Interviewer: An aspartate on one of the target's helices sits ringed by tyrosines from the starting nanobody. The target is a YdhG-like domain-containing protein from Vibrio, with this sequence: MQYDLDVRSDHKTLFLLIRRILIEDFKLLETRKQRITSYSTPNGGVCHMRTTKSGVDIGFLKGIHMIDTYNKLTGTGKVMRVLSIKDAELKIIIHYLSQAIKISTTTR

The nanobody, numbered sequentially rather than by an antibody scheme, starts as: QVQLQESGGGLVQPGGSLRLSCAASGFTSDRYYEYWVRQAPEKGLEWVSTIYYDGRSTYYKDSVKGRFTVSRDNAKNTLYLQMNSLKPEDAAQYYCAKLDLYADSGGYITEFFEYRGQGTQVTVSS

The predicted pose of the binder on its target:
Amino acid sequence: MQYDLDVRSDHKTLFLLIRRILIEDFKLLETRKQRITSYSTPNGGVCHMRTTKSGVDIGFLKGIHMIDTYNKLTGTGKVMRVLSIKDAELKIIIHYLSQAIKISTTTR
Amino acid sequence: QVQLQESGGGLVQPGGSLRLSCAASGFTSDRYYEYWVRQAPEKGLEWVSTIYYDGRSTYYKDSVKGRFTVSRDNAKNTLYLQMNSLKPEDAAQYYCAKLDLYADSGGYITEFFEYRGQGTQVTVSS
């Protein structure tokens, strides 16, 4: 499971902090898959998360609908966008997470 | 409005200790994060430590873990960072911050606001 790599990563502290925010504050359901950990509401998937060599990546499944205020979203896909984090800049992280939740809970 | 004021910075030798304080005034959300970030010259902001609003759950950047301790005095509404075994790479302007979270009518967090002080300088030299 990718989760087992993430909790042993050099970036495990950042990963576990964001994971707690997703589950406890944003009330998302965690599903651990072979290659990534997914976070969802009853209405569907919101984001995926994993560690990388340089930090933590959060993939937003409906990222094209998000406002990229800080120019930190990447990705060439039709819908998904990625936020790559190496420090817990919580203002930036919460900015993107709160949008992703709002999109998921107000659309079907 | 929330106002934050850092203090306790100064000049110390390597291996020395400092205790930073962040006095807060104003209203507090019941869901928030409090954290310390730092900035060395010509570098970006670097996260140092977070304390959850439960007052017990603390998180540290790996390079400061075991040397730094974040805590809070609720009666004084003050956040602390105890810094021990200071190294030259710890020299920076240190900022405290408070990120207030707001839920919509469905209970989902959709709004937030960050408060951050002016910072206090920590200098480490032999």

How do they meet?

Designer: Every structure and outcome here is computed, with no experimental check. That aspartate, target Asp25, hydrogen bonds with binder Tyr33, Tyr52 and Tyr53. Nearby, target Leu17, Ile21, Leu90 and Ile94 offer a hydrophobic surface to the nanobody's framework and its binding loops, the CDRs.

Interviewer: The first step changes arginine 31 to asparagine in CDR1 and glutamate 114 to aspartate in CDR3. What happens?

Designer: It ranks worse, so the start remains our baseline, the best design so far. Asn31 gives up arginine's hydrogen bond to the backbone of target Asp25. Asp114 keeps the salt bridge to target Lys91, but binder Leu99 loses contact with that lysine. Either mutation could be responsible.

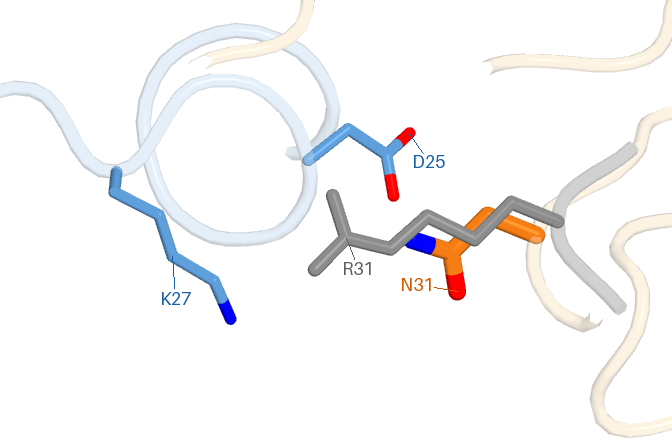
Arginine 31 to asparagine near target Asp25 and Lys27, with the old side chain gray, the new one orange and target residues blue. Only one of the repeated predictions is pictured each time, with dashes for its possible hydrogen bonds; the text counts only contacts that most of the models share.

Interviewer: What about tyrosine 52 to tryptophan in CDR2, with phenylalanine 112 to isoleucine in CDR3?

Designer: The ranking is about level, and neither is kept. Trp52 spreads across target Leu17, Arg20 and Ile21 but forfeits the hydrogen bond to Asp25. Ile112 holds target Ile94 and releases His95. Gains and losses may cancel.

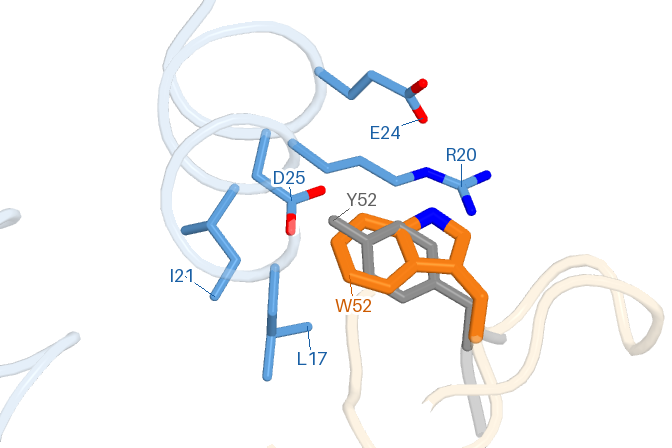
Tyrosine 52 to tryptophan beside target Leu17, Arg20, Ile21 and Asp25.

Interviewer: And threonine 50 to leucine with tyrosine 52 to arginine, both in CDR2?

Designer: The modelled interface improves, and both enter the baseline. Leu50 rests against target Leu17 and Leu90, which threonine only grazes. Arg52 forms salt bridges with target Glu24 and Asp25, although binder Asp54 loses its bridge to target Arg20. Fuller hydrophobic packing and complementary charge may both contribute.

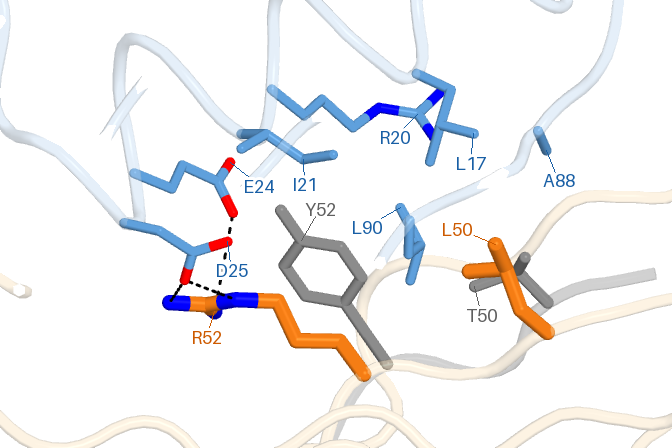
Tyrosine 52 to arginine and threonine 50 to leucine, with target Leu17, Glu24, Asp25 and Leu90.

Interviewer: How does arginine 52 to asparagine fare, alongside tyrosine 108 to glutamate in CDR3?

Designer: That design is less likely to bind, by the model. Asn52 loses the salt bridges to the target's acidic pair. Glu108 merely brushes target Ile101, whereas the tyrosine lies against Ile101 and Thr105. Both losses plausibly matter.

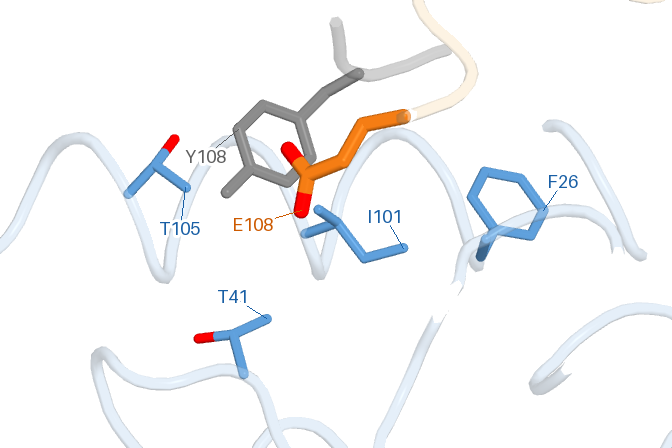
Tyrosine 108 to glutamate near target Ile101 and Thr105.

Interviewer: Suppose arginine 52 goes back to tyrosine, with tyrosine 53 to tryptophan and, in CDR3, leucine 101 to phenylalanine and threonine 110 to isoleucine?

Designer: The combination is expected to hurt. Tyr52 replaces the salt bridges with a hydrogen bond and packing at target Asp25, which Phe101 also reaches. Trp53 adds little, and Ile110 loosens contact with target Lys102. The added bulk apparently fails to cover the losses.

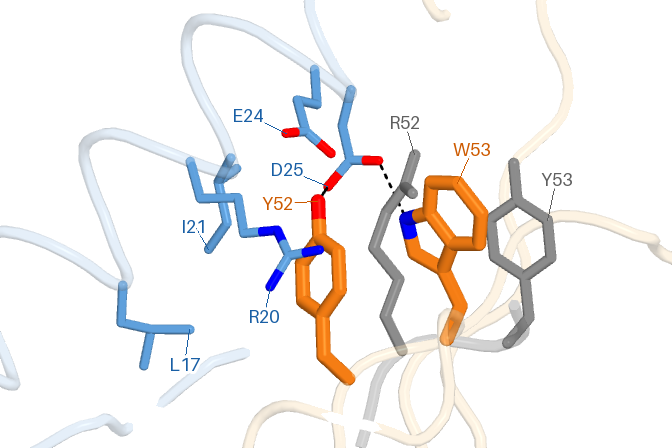
Arginine 52 to tyrosine and tyrosine 53 to tryptophan, with target Arg20, Glu24 and Asp25.

Interviewer: What comes of tyrosine 33 to isoleucine in CDR1 and leucine 99 to isoleucine in CDR3?

Designer: The modelled interface deteriorates. Ile33 still meets target Ile21, but loses Leu90 and has no hydroxyl to offer Asp25. Ile99 lets go of target Lys91. Staying hydrophobic seems insufficient, though the two effects aren't separated.

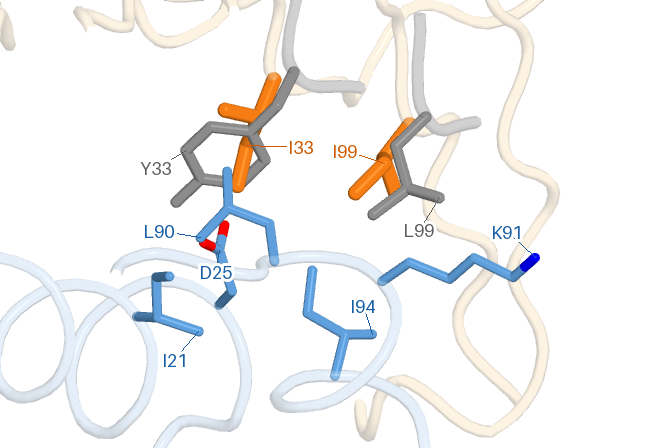
Tyrosine 33 to isoleucine and leucine 99 to isoleucine, with target Ile21, Asp25, Leu90 and Lys91.

Interviewer: This step combines tyrosine 33 to asparagine and glutamate 114 to aspartate with, in CDR2, serine 57 to threonine and tyrosine 59 to glutamate. The result?

Designer: It ranks far worse. The model cannot place this nanobody reliably, so its contacts are unknown. In the baseline, Tyr59 covers target Thr13, Leu14, Leu17 and Ala88. Removing that ring along with binder Tyr33 may strip away too much packing.

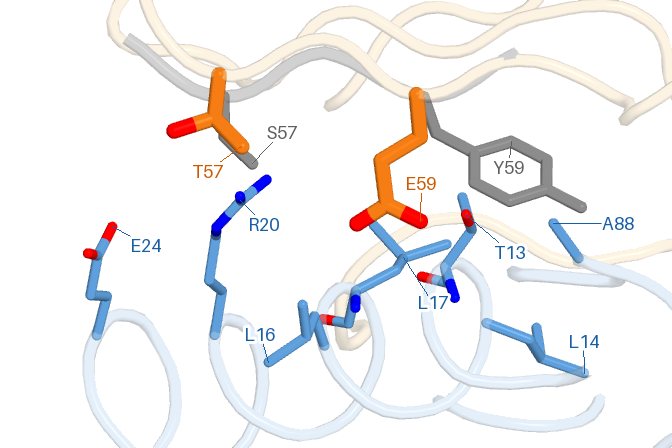
Tyrosine 59 to glutamate and serine 57 to threonine, overlaid on the baseline pose near target Thr13, Leu17, Arg20 and Ala88.

Interviewer: And phenylalanine 112 to glutamine alone?

Designer: It is expected to enhance affinity, and it joins the baseline. Phenylalanine leans on target Ile94 and His95, while glutamine keeps Ile94 and hydrogen bonds to the backbone of target Lys91. Binder Ile109 also gains a backbone hydrogen bond to target Ser98. This spot appears to welcome a polar group.

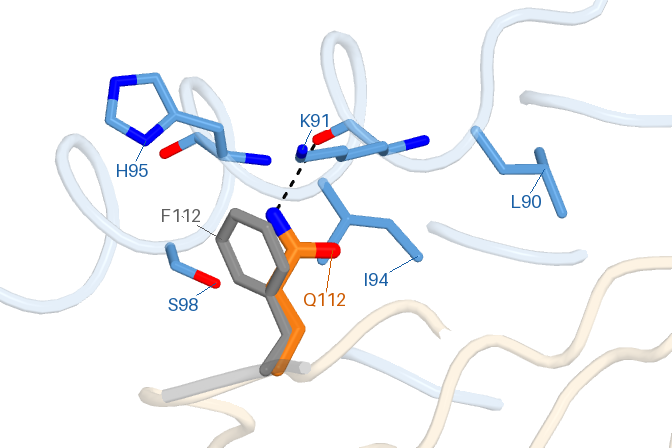
Phenylalanine 112 to glutamine among target Lys91, Ile94, His95 and Ser98.

Interviewer: What about tyrosine 35 to phenylalanine in CDR1, with arginine 52 to lysine?

Designer: The pair ranks worse and is dropped. The contacts don't clearly explain it: position 35 has no stable contact before or after, and Lys52 bridges to target Glu24 and Asp25, where the baseline arginine now bridges only to Asp25. Binder Asp54 does come near target Glu24, a possible repulsion.

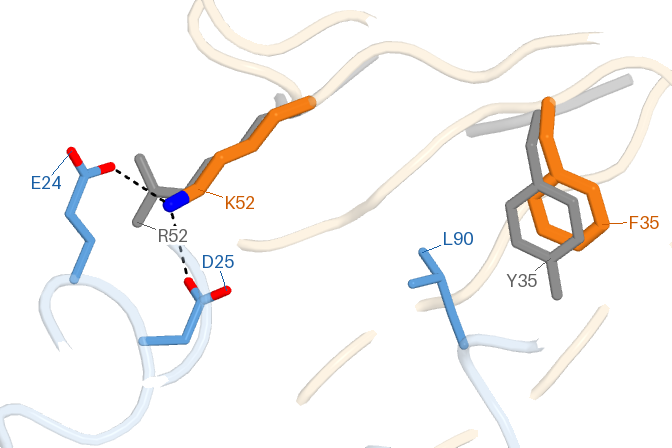
Arginine 52 to lysine and tyrosine 35 to phenylalanine, with target Glu24, Asp25 and Leu90.

Interviewer: Take arginine 52 to glycine, arginine 56 to asparagine and serine 57 to asparagine in CDR2, plus threonine 110 to aspartate. What follows?

Designer: Together they are expected to reduce affinity. Asn57 adds a hydrogen bond to target Arg20, while positions 56 and 110 have little contact either way. Glycine removes the salt bridge to target Asp25, which is the likeliest cost.

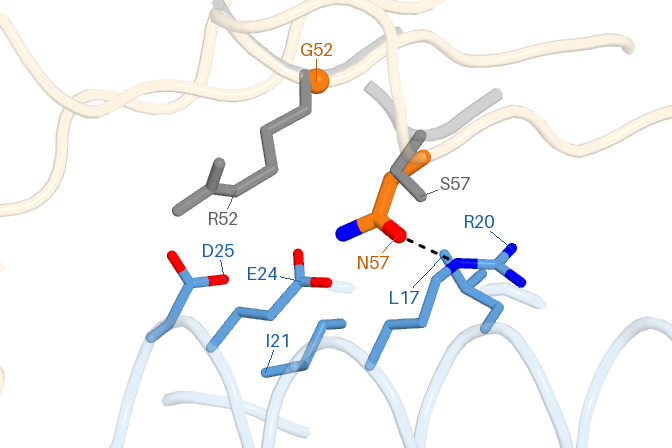
Serine 57 to asparagine and arginine 52 to glycine near target Arg20 and Asp25.

Interviewer: How about arginine 31 to leucine?

Designer: Predicted binding is essentially unchanged, and the baseline stands. Leucine removes a positive charge near target Lys27 but only skims Asp25, so this position seems to contribute little here.

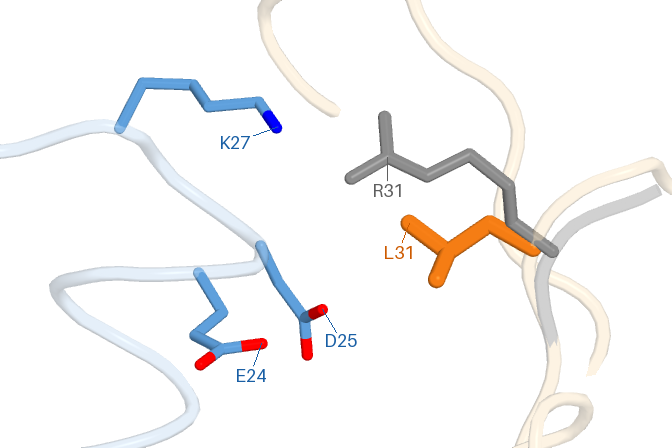
Arginine 31 to leucine beside target Glu24, Asp25 and Lys27.

Interviewer: And serine 57 to threonine, with glycine 106 to serine in CDR3?

Designer: This design is more likely to bind, by the model, and both carry forward. Thr57 hydrogen bonds to target Arg20, where the baseline serine simply rests against it. Position 106 makes no lasting target contact, though an effect on loop shape is possible.

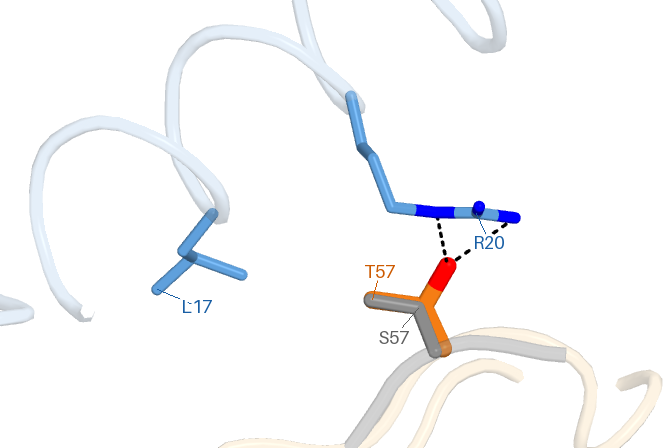
Serine 57 to threonine with target Leu17 and Arg20.

Interviewer: What happens with arginine 31 to asparagine and, in CDR3, alanine 103 to leucine, glutamine 112 to glutamate and phenylalanine 113 to lysine?

Designer: The set is expected to help, and all four enter the baseline. Gln112 has no persistent contact by this point, whereas Glu112 touches and hydrogen bonds to target His95. The other three make no stable contact. Elsewhere, binder Glu114 regains its salt bridge to target Lys91. This step alone cannot assign the credit.

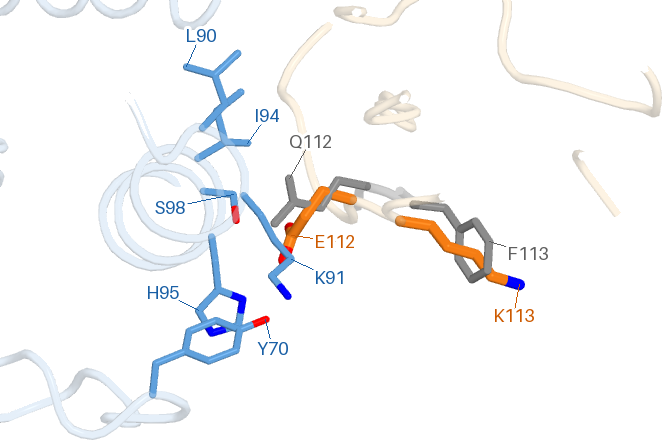
Glutamine 112 to glutamate and phenylalanine 113 to lysine near target Lys91, Ile94 and His95.

Interviewer: What if two starting residues return, through leucine 50 to threonine and glutamate 112 to phenylalanine?

Designer: The modelled interface deteriorates sharply. Thr50 keeps target Leu90 but loses Leu17. Phe112 sits against target Ile94 and His95 without the hydrogen bond. Framework hydrogen bonds to target Asp87 and Thr13 disappear too.

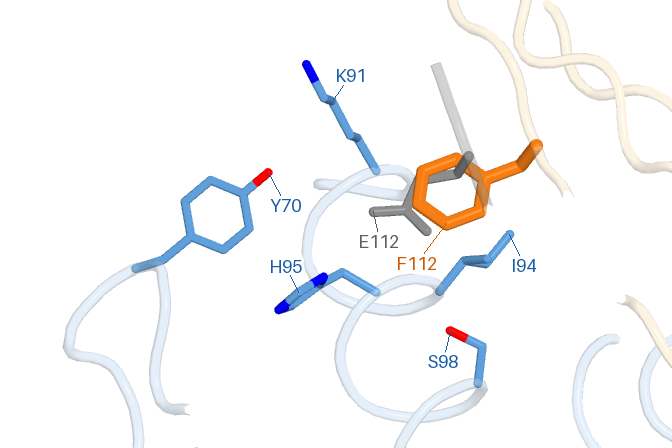
Glutamate 112 to phenylalanine beside target Ile94 and His95.

Interviewer: And glutamate 112 to phenylalanine by itself?

Designer: It ranks worse, so glutamate stays. The ring contacts target Lys91, Ile94 and His95, yet that apparently cannot replace the hydrogen bond to His95. Binder Tyr33 and Leu101 also lose target Ile94. The drop is smaller than in the previous step, suggesting that binder Leu50 matters in its own right.

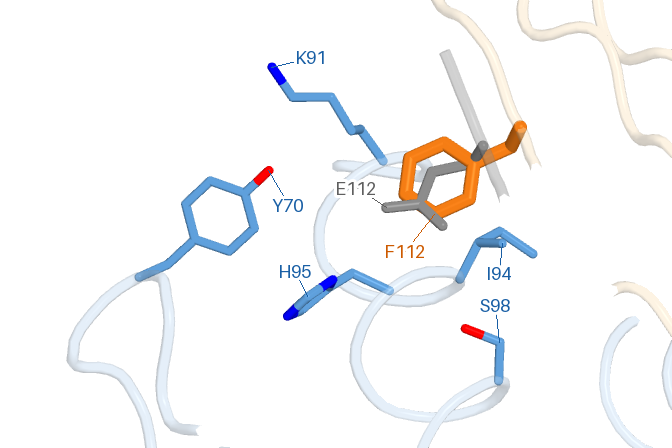
Glutamate 112 to phenylalanine with target Lys91, Ile94 and His95.

Interviewer: What does tyrosine 33 to leucine do?

Designer: It makes binding far less likely, by the model. Tyrosine hydrogen bonds to target Asp25 and nestles against Leu90 and Ile94, while leucine makes only glancing contacts. Binder Tyr59 also slips from target Thr13 and Ala88. This lone mutation points to tyrosine's importance, probably through both ring and hydroxyl.

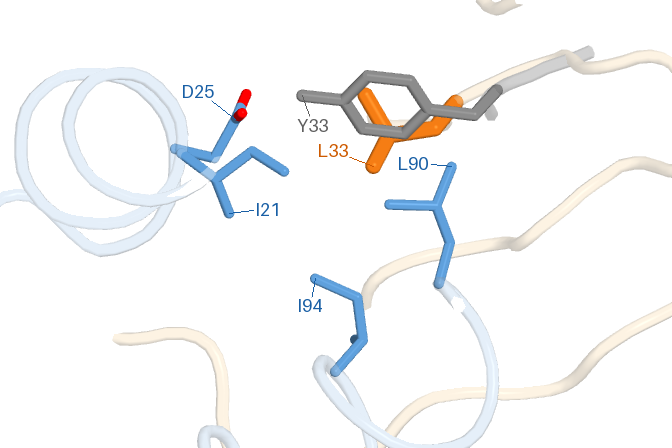
Tyrosine 33 to leucine among target Ile21, Asp25, Leu90 and Ile94.

Interviewer: Which design comes out best overall?

Designer: The current baseline, which ranks far better than the start and has a confidently predicted interface. It carries the new Asn31, Leu50, Arg52, Thr57, Leu103, Ser106, Glu112 and Lys113: QVQLQESGGGLVQPGGSLRLSCAASGFTSDNYYEYWVRQAPEKGLEWVSLIRYDGRTTYYKDSVKGRFTVSRDNAKNTLYLQMNSLKPEDAAQYYCAKLDLYLDSSGYITEEKEYRGQGTQVTVSS

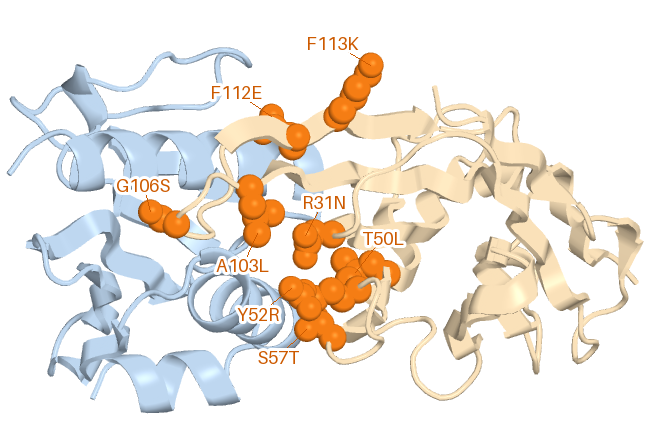
The whole final complex, with the target pale blue, the binder pale orange and side chains that differ from the start as orange spheres.

Interviewer: So what does this target want from a binder?

Designer: The predictions favor hydrophobic packing bordered by matched polar partners. Single mutations support tyrosine at binder position 33, spanning target Asp25 and the hydrophobic surface, and a polar residue at 112, such as glutamate facing target His95. The paired reversions support leucine at 50, against target Leu17 and Leu90. Arginine at 52 is favored opposite target Asp25, though it only ever changes alongside other residues.

Less directly tested are the binder's aromatic Trp47, Tyr59 and Tyr108, its Leu99 and Leu101, and the salt bridges from Lys61 to target Asp87 and from Glu114 to target Lys91.

The predictions argue against smaller side chains at 33, threonine at 50 and phenylalanine at 112. More tentatively, they disfavor replacing Arg52, even with lysine, or exchanging the rings at 59 and 108 for glutamate.